The target is a SWIM-type domain-containing protein from Acidianus.

Target sequence: MSKVISIKDTNDGTLIYGLVPAKCIVGYYKVSIKVKRSKLVDSNCSCGSSLCPHAVKLYLFYMAHFKNMKKTEKK

Starting minibinder sequence: SDDDEDMTDEDALDMLLIAAQYFLYKKGLIKLKNPEEYTDEEKIKIAKKALKLLKKSMPKHAEEVLKKLNAGNLKKAAKLLIKAVLEFDDADSS

The two are predicted to dock like this:
Amino acid sequence: MSKVISIKDTNDGTLIYGLVPAKCIVGYYKVSIKVKRSKLVDSNCSCGSSLCPHAVKLYLFYMAHFKNMKKTEKK
Amino acid sequence: SDDDEDMTDEDALDMLLIAAQYFLYKKGLIKLKNPEEYTDEEKIKIAKKALKLLKKSMPKHAEEVLKKLNAGNLKKAAKLLIKAVLEFDDADSS
């Protein structure tokens, strides 16, 4: 299960650090992403690649569960 | 400031593309690429390709996304596709 460890809003976007489970090995990939205006603008992963499925997974998880998901039900 | 629900249509299209790419990547059909490598027309074509395939495994989710996309509501279409793709990914693992 993916896990968001920290979210830091800055003037240059929102920095999200998280853990994404590895399907083929035991453990997690350490992933950081930067989101500006809901766009994935930068990423790094302990897998050694910047645009990798683990970074995209964390982005999707963040967007689904943390960015305005709870607030979309305000009506 | 104005970062609550301030997503433009261009931003929503990029979100839609990222979710669509992830789905097609998991199906083994494409490589992940930066959204800036695609034109807006290509982004929409990729999203529709993903939805056509998603409809085979998750027809209710795909129909909801298509409804919002056809109505021009890129923001809701992107959010719905993200949720559907995450659900697909979780189900495929089990």
């Amino acid at each position: 299960m993916s896990k968001v460890i920290s979210i830091k809003d800055t003037n240059d976007g929102t920095l999200i650090y998280g853990l994404v489970p590895a399907k083929c090995i035991v453990g997690y990939y350490k992933v950081s992403i930067k989101v500006k205006r809901s766009k994935l603008v930068d990423s790094n992963c302990s897998c050694g690649s910047s645009l990798c499925p683990h970074a995209v997974k964390l982005y999707l998880f963040y967007m689904a569960h943390f960015k305005n998901m709870k607030k979309t039900e305000k009506k | 400031s104005d970062d609550d629900e301030d997503m433009t249509d261009e931003d929503a299209l990029d979100m839609l593309l990222i979710a669509a790419q992830y789905f097609l990547y998991k199906k083994g059909l494409i490589k992940l690429k930066n959204p800036e490598e695609y034109t807006d027309e290509e982004k929409i074509k990729i999203a529709k390709k993903a939805l056509k395939l998603l409809k085979k495994s998750m027809p209710k989710h795909a129909e909801e996304v298509l409804k919002k996309l056809n109505a021009g509501n890129l923001k809701k279409a992107a959010k719905l596709l993200i949720k559907a793709v995450l659900e697909f990914d979780d189900a495929d693992s089990s």

All structures and outcomes described here were computed, and none was measured in an experiment.

## Mutant 1: positions 14 and 22

For D to A at position 14 with Y to E at position 22, the computed result was much weaker binding than the starting design. In the binder's first helix, D14 had formed a salt bridge with target K39, and Y22 had lain against target P53, V56, K57 and L60. The mutant could not be placed on the target reliably. Losing the ion pair or putting a charge on that largely nonpolar patch could each have been responsible. Neither mutation was kept.

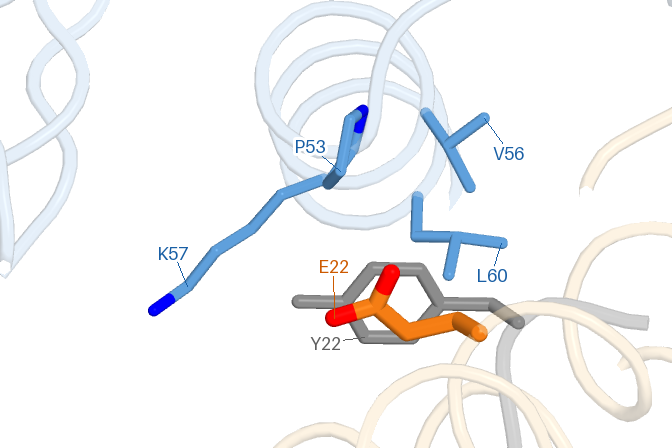
Y to E at position 22 beside target P53, V56, K57 and L60, with the old side chain gray, the new one orange and target residues blue. Throughout, dashed lines are the polar contacts of just the one model drawn; the description keeps to bonds found in a majority of the models.

## Mutant 2: positions 53 and 92

Once L to I at position 53 and D to S at position 92 were introduced, predicted binding was about the same. Binder position 53 sat in the second helix and position 92 in the tail. Neither held a steady contact with the target before or after, which fit the outcome. The starting design stayed in place.

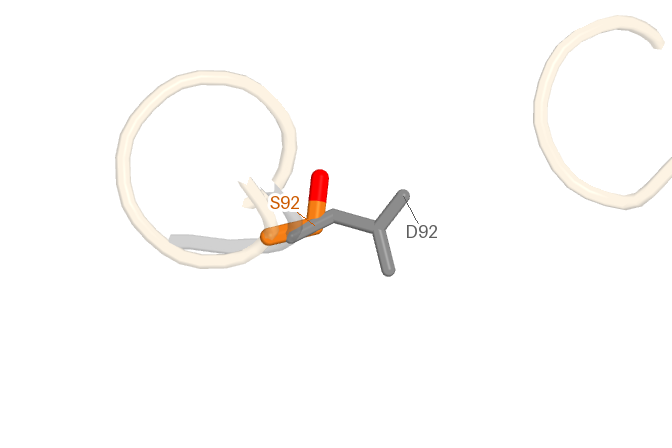
D to S at position 92, with no target residue near enough to draw.

## Mutant 3: positions 11 and 34

Against the starting design, D to E at position 11 with N to T at position 34 left predicted affinity near baseline. The longer acid in the first helix leaned on target R37 instead of K39, and binder D14 stopped packing against K39. Loop position 34 only grazed target L51 either way. Gains and losses may have cancelled, and the pair was not carried forward.

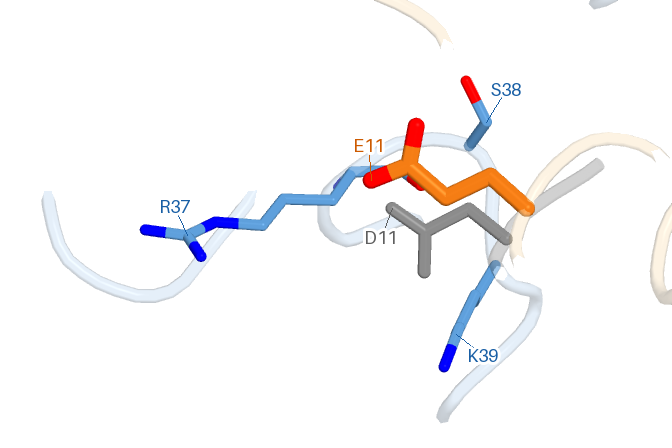
D to E at position 11, with target R37, S38 and K39.

## Mutant 4: positions 14 and 18

D to N at position 14 with I to T at position 18 was expected to strengthen the complex. Binder N14 still lay against target K39, though without the salt bridge, while binder D11 lost its contact with that lysine. The smaller, more polar T18 kept the contact with target Y59. Evidently the salt bridge was dispensable, but the contacts did not reveal which mutation helped. This became the best design so far.

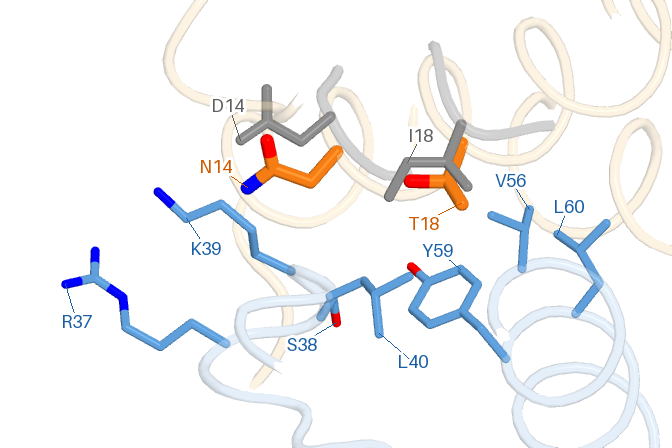
I to T at position 18 and D to N at position 14, with target R37, S38, K39, L40, V56, Y59 and L60.

## Mutant 5: position 2

With D to F at position 2, the modelled binder appeared to outbind the best design so far. D2, in the binder's N-terminal loop, had paired with target K74, whereas F2 found no lasting partner. The contacts did not explain the gain. F2 was carried forward alongside N14 and T18.

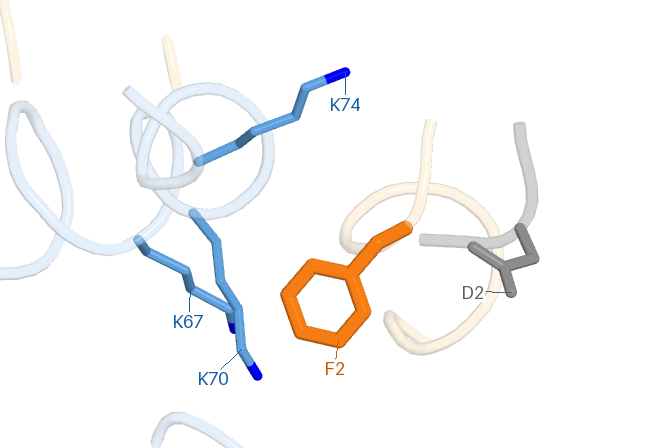
D to F at position 2, with target K67, K70 and K74.

## Mutant 6: position 32

The calculation for L to Y at position 32 gave much weaker binding. From a binder loop, L32 had nestled against target L51, C52, P53 and V56, and the tyrosine retained only V56. Binder P35 also came away from target K39, and binder L86 from target K57. The long, rigid ring probably could not fit where the branched leucine had. L32 stayed.

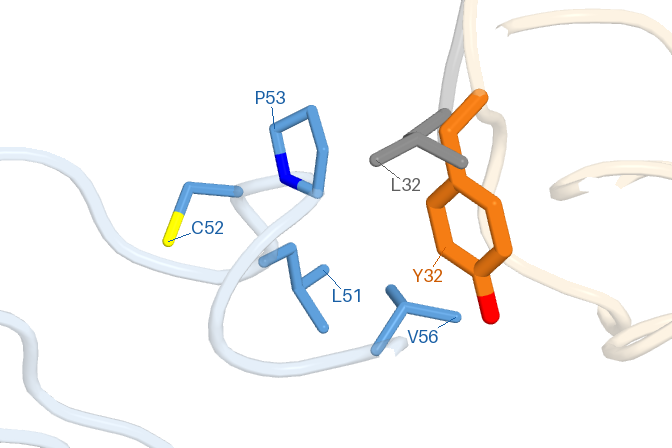
L to Y at position 32, with target L51, C52, P53 and V56.

## Mutant 7: positions 11 and 18

After D to Y at position 11 and T to F at position 18, the design became a weaker binder in the prediction. Binder Y11 touched target R37 and S38, as the aspartate had, but brought no negative charge to the arginine. Binder F18 reached beyond target Y59 to L40 and V56. That extra nonpolar contact did not rescue the pair, and both were dropped without the blame being settled.

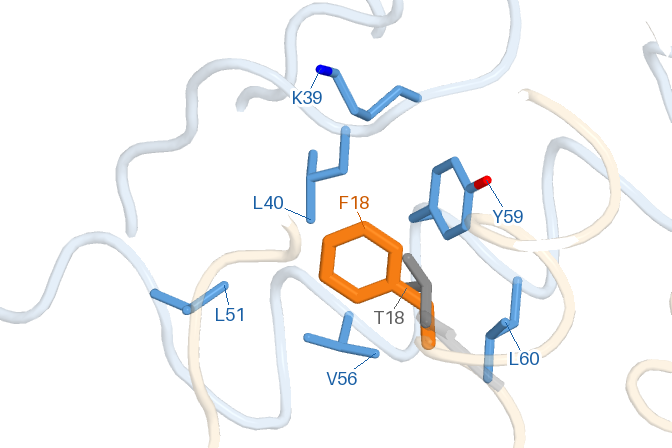
T to F at position 18, with target K39, L40, L51, V56, Y59 and L60.

## Mutant 8: position 11

Relative to the best design so far, D to L at position 11 sharply lowered predicted affinity. Binder L11 touched target R37 and K39 rather than R37 and S38. The contacts of binder P35 with target K39 and binder L86 with target K57 disappeared too. A greasy side chain was probably a poor substitute for an acid beside this basic, polar stretch, so the mutation was discarded.

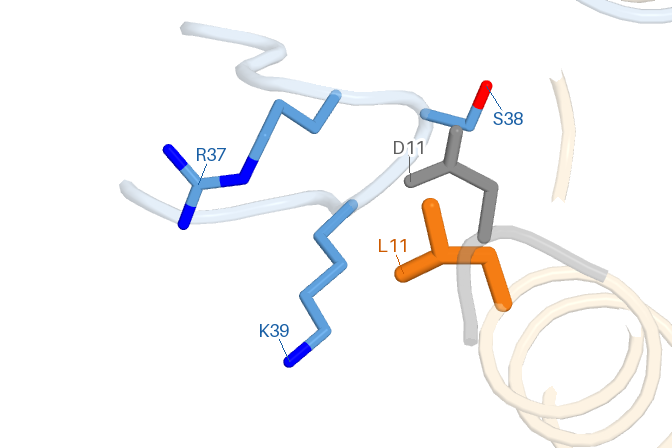
D to L at position 11, with target R37, S38 and K39.

## Mutant 9: positions 36 and 82

E to A at position 36 with I to A at position 82 was expected to weaken the complex. Binder loop residue E36 had brushed target K39, which the alanine no longer did. In the fourth helix, I82 had covered target L60 and A64, while A82 reached only L60.

The binder also shifted. Its M7, A19 and K83 picked up target S38, L60 and A64, respectively, but its N14 left target K39 and its L32 left target L51 and C52. The smaller side chains may have let it settle into a poorer position. Neither was kept.

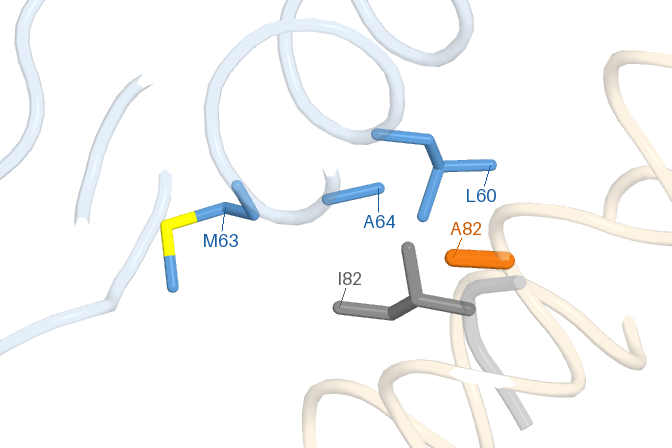
I to A at position 82, with target L60, M63 and A64.

## Mutant 10: positions 22 and 33

Carrying Y to V at position 22 and K to M at position 33, the binder was predicted to fall far short of the best design so far. No dependable binding arrangement emerged. Loop residue K33 had only skimmed target L51, whereas Y22 had spanned target P53, V56, K57 and L60. As in mutant 1, losing the large ring was a likely cause, although neither mutant tested that alone. Both mutations were dropped.

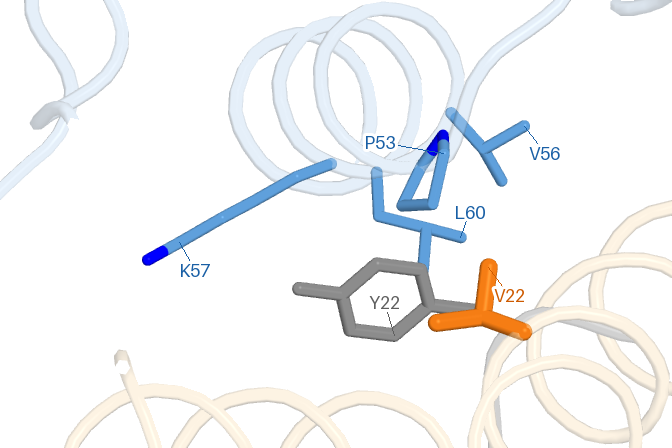
Y to V at position 22, with target P53, V56, K57 and L60.

## Mutant 11: position 18

Computed binding for T to L at position 18 was weaker. Like the earlier phenylalanine, leucine added target L40 and V56 to the Y59 contact, and binder F2 now touched target K67. However, binder D11, N14 and L32 lost target S38, K39 and L51, respectively. Extra bulk here may have pushed neighbouring contacts apart, so that filling more space brought no benefit. T18 remained.

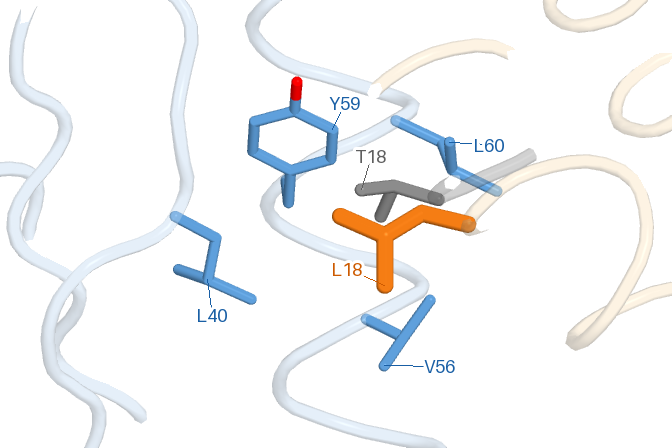
T to L at position 18, with target L40, V56, Y59 and L60.

## Mutant 12: position 89

Introducing D to Y at position 89 made for a much weaker binder in the model. D89, on the binder's fourth helix, had formed a salt bridge with target K57, and the tyrosine made no stable contact in its place. With no other contact changes apparent, the missing charge pair was the likeliest explanation. D89 was retained.

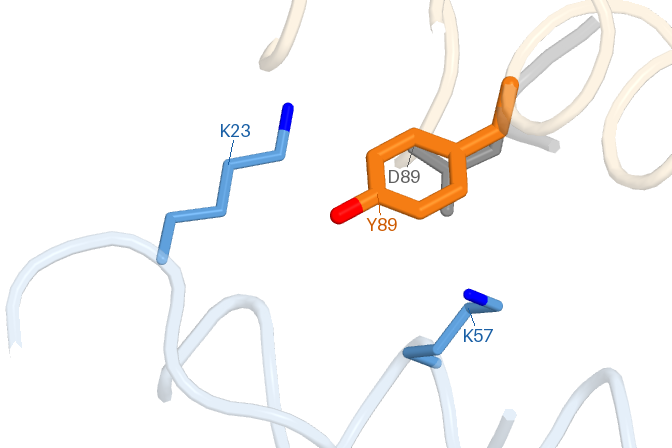
D to Y at position 89, with target K23 and K57.

## Mutant 13: position 11

Compared with the best design so far, D to E at position 11 raised predicted affinity. Binder E11 packed against the same target residues, R37 and S38. Its extra methylene may have positioned the charge better near the arginine. The same mutation had shown no net benefit in mutant 3, but there it came with T34 and without F2, N14 or T18. This time it was carried forward.

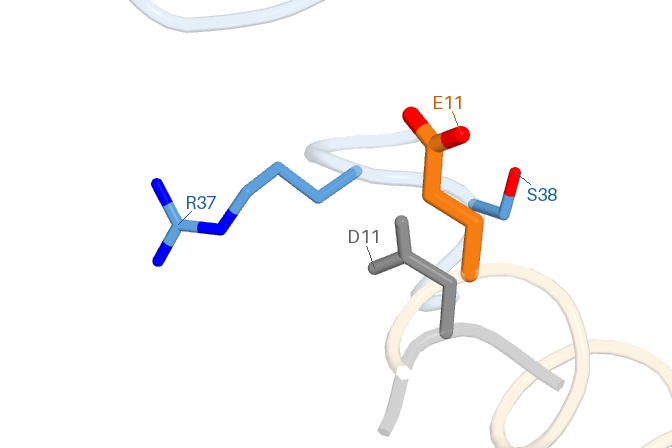
D to E at position 11, with target R37 and S38.

## Mutant 14: position 17

L to H at position 17 was expected to loosen the complex. Neither side chain touched the target consistently, so the effect seemed indirect. In the best design so far, binder N14 hydrogen-bonded to the backbone of target R37, and both N14 and E11 rested on target S38. The mutant lost all of this, perhaps because histidine disturbed how the first helix sat. L17 stayed.

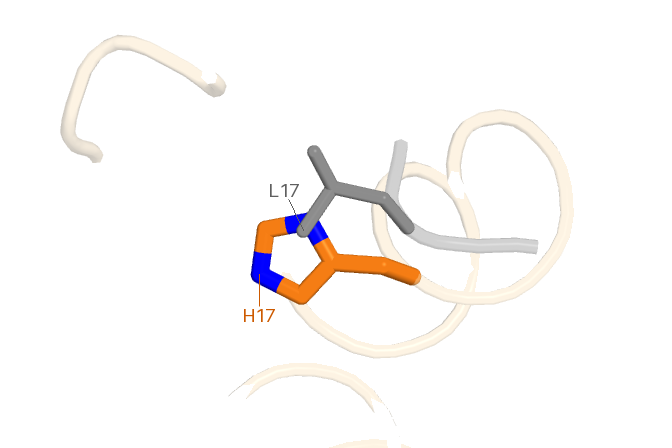
L to H at position 17, with no target residue within drawing range.

## Mutant 15: position 92

With D to S at position 92, the binder appeared in the model to underperform the best design so far. The tail aspartate had lightly touched target K23. Serine did not, and binder N14 also slipped off target S38. A weak charge attraction may have been lost. That could explain the difference from mutant 2, where D92 had no steady contact to lose. The mutation was not kept.

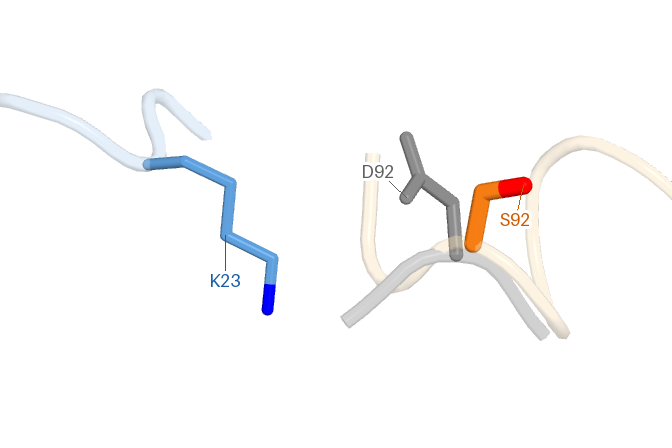
D to S at position 92, with target K23.

## Mutant 16: positions 32 and 82

For L to Y at position 32 with I to V at position 82, computed binding was far weaker. Binder Y32 held target L51 and V56 but lost C52 and P53, and the shorter V82 held target L60 but lost A64. Binder M15 gained target Y59, yet both M15 and N14 left target S38, and N14's hydrogen bond broke. Since Y32 alone had been very costly in mutant 6, valine's share was unclear. Both were dropped.

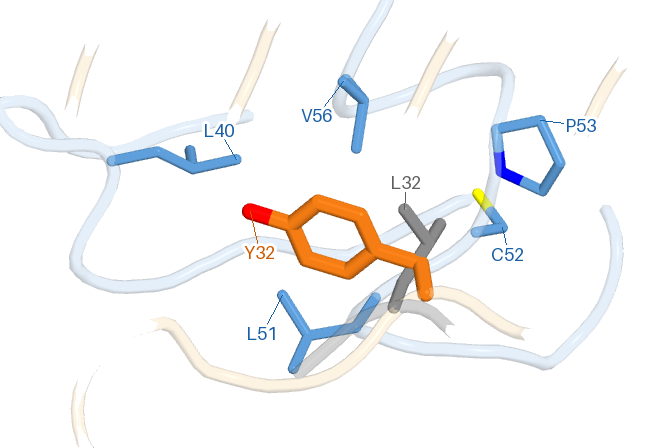
L to Y at position 32, with target L40, L51, C52, P53 and V56.

## Mutant 17: position 36

Once E to D at position 36 was made, the modelled binder was neither clearly tighter nor weaker. In the best design so far, this loop residue formed a salt bridge with target K39, and aspartate preserved it. The loop and the flexible lysine could presumably accommodate either length of acid. E36 stayed.

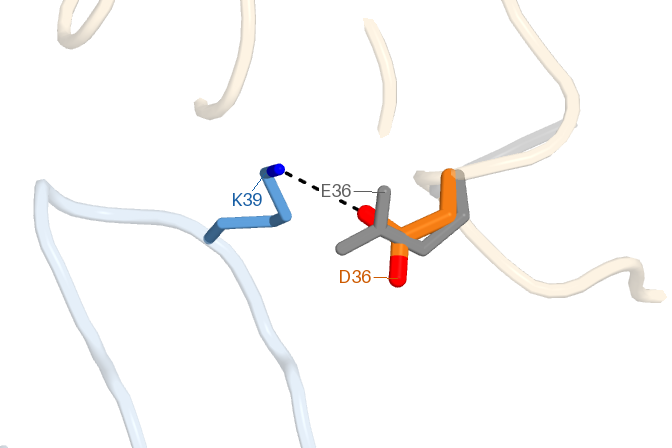
E to D at position 36, with target K39.

## Mutant 18: position 34

Set against the best design so far, N to K at position 34 lowered predicted affinity. Both side chains made only glancing contact with target L51, but binder N14 lost its hydrogen bond to target R37 and its packing on S38. Added positive charge may have been unwelcome near a lysine-rich target, although no direct repulsion was seen. N34 remained.

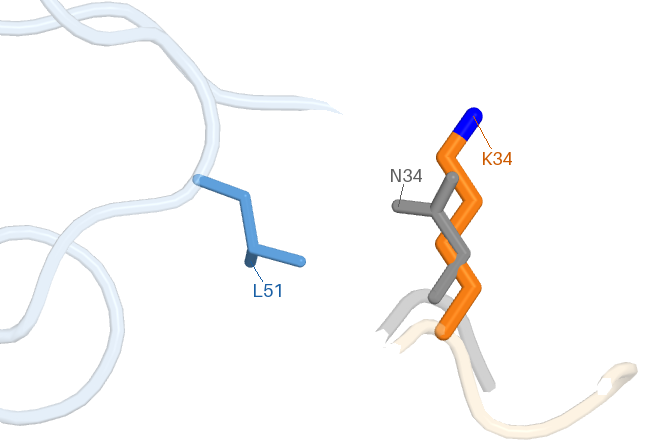
N to K at position 34, with target L51.

## Mutant 19: position 5

E to R at position 5 was expected to weaken the complex. E5, in the binder's N-terminal loop, had made slight contact with target K71. Arginine lost it, and binder N14 came off target S38. Reversing a charge near the target's basic C-terminal end plausibly removed some attraction. The mutation was discarded.

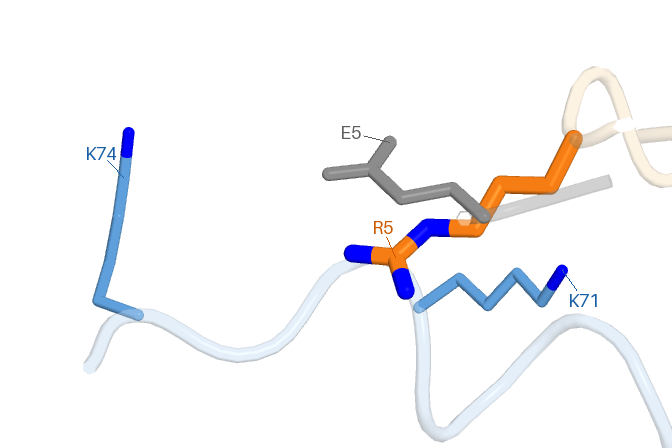
E to R at position 5, with target K71 and K74.

## What the predictions favored

The best design overall was mutant 13, which carried F2, E11, N14 and T18. It had a confidently modelled interface and was predicted to bind far better than the starting design.

Final sequence: SFDDEDMTDEEALNMLLTAAQYFLYKKGLIKLKNPEEYTDEEKIKIAKKALKLLKKSMPKHAEEVLKKLNAGNLKKAAKLLIKAVLEFDDADSS

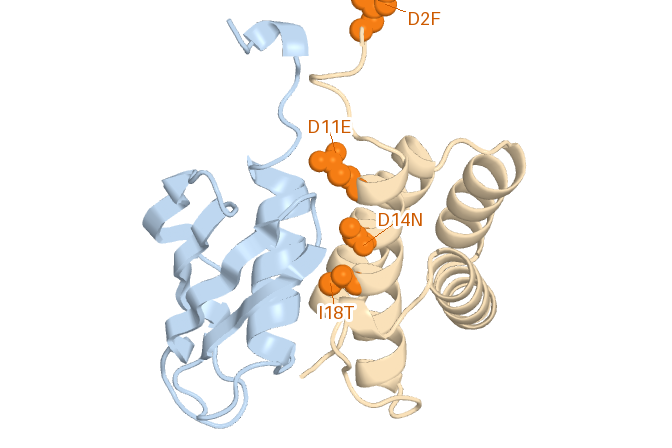
The whole final complex, with the target pale blue, the binder pale orange and side chains that differ from the start shown as orange spheres.

The predictions favored a well-fitted nonpolar center. Binder Y22 laid a large aromatic ring across target P53, V56, K57 and L60, while L32 supplied a branched aliphatic side chain for target L51, C52, P53 and V56. Binder I82 and L86 flanked target L60, M15 met target S38 and M63, and Y25 covered target P53. Against target Y59, a small threonine at position 18 was preferred to leucine.

Around that center, the target's basic residues favored acidic or polar partners: binder D89 for K57, E10 and E11 near R37, and either acid at position 36 for K39. Neutral N14 served at the target's R37 to K39 stretch, hydrogen-bonding to the backbone. Not every salt bridge was worth keeping, since binder D2 and D14 were both replaced along the way.

The predictions argued against tyrosine at binder position 32, extra bulk at 18, a nonpolar residue at 11, losing the acid at 89 or 92, histidine at 17, and new positive charge at 5 or 34. With less certainty, because these changes were only tested in pairs, they also argued against removing the ring at 22 or shrinking the side chain at 82.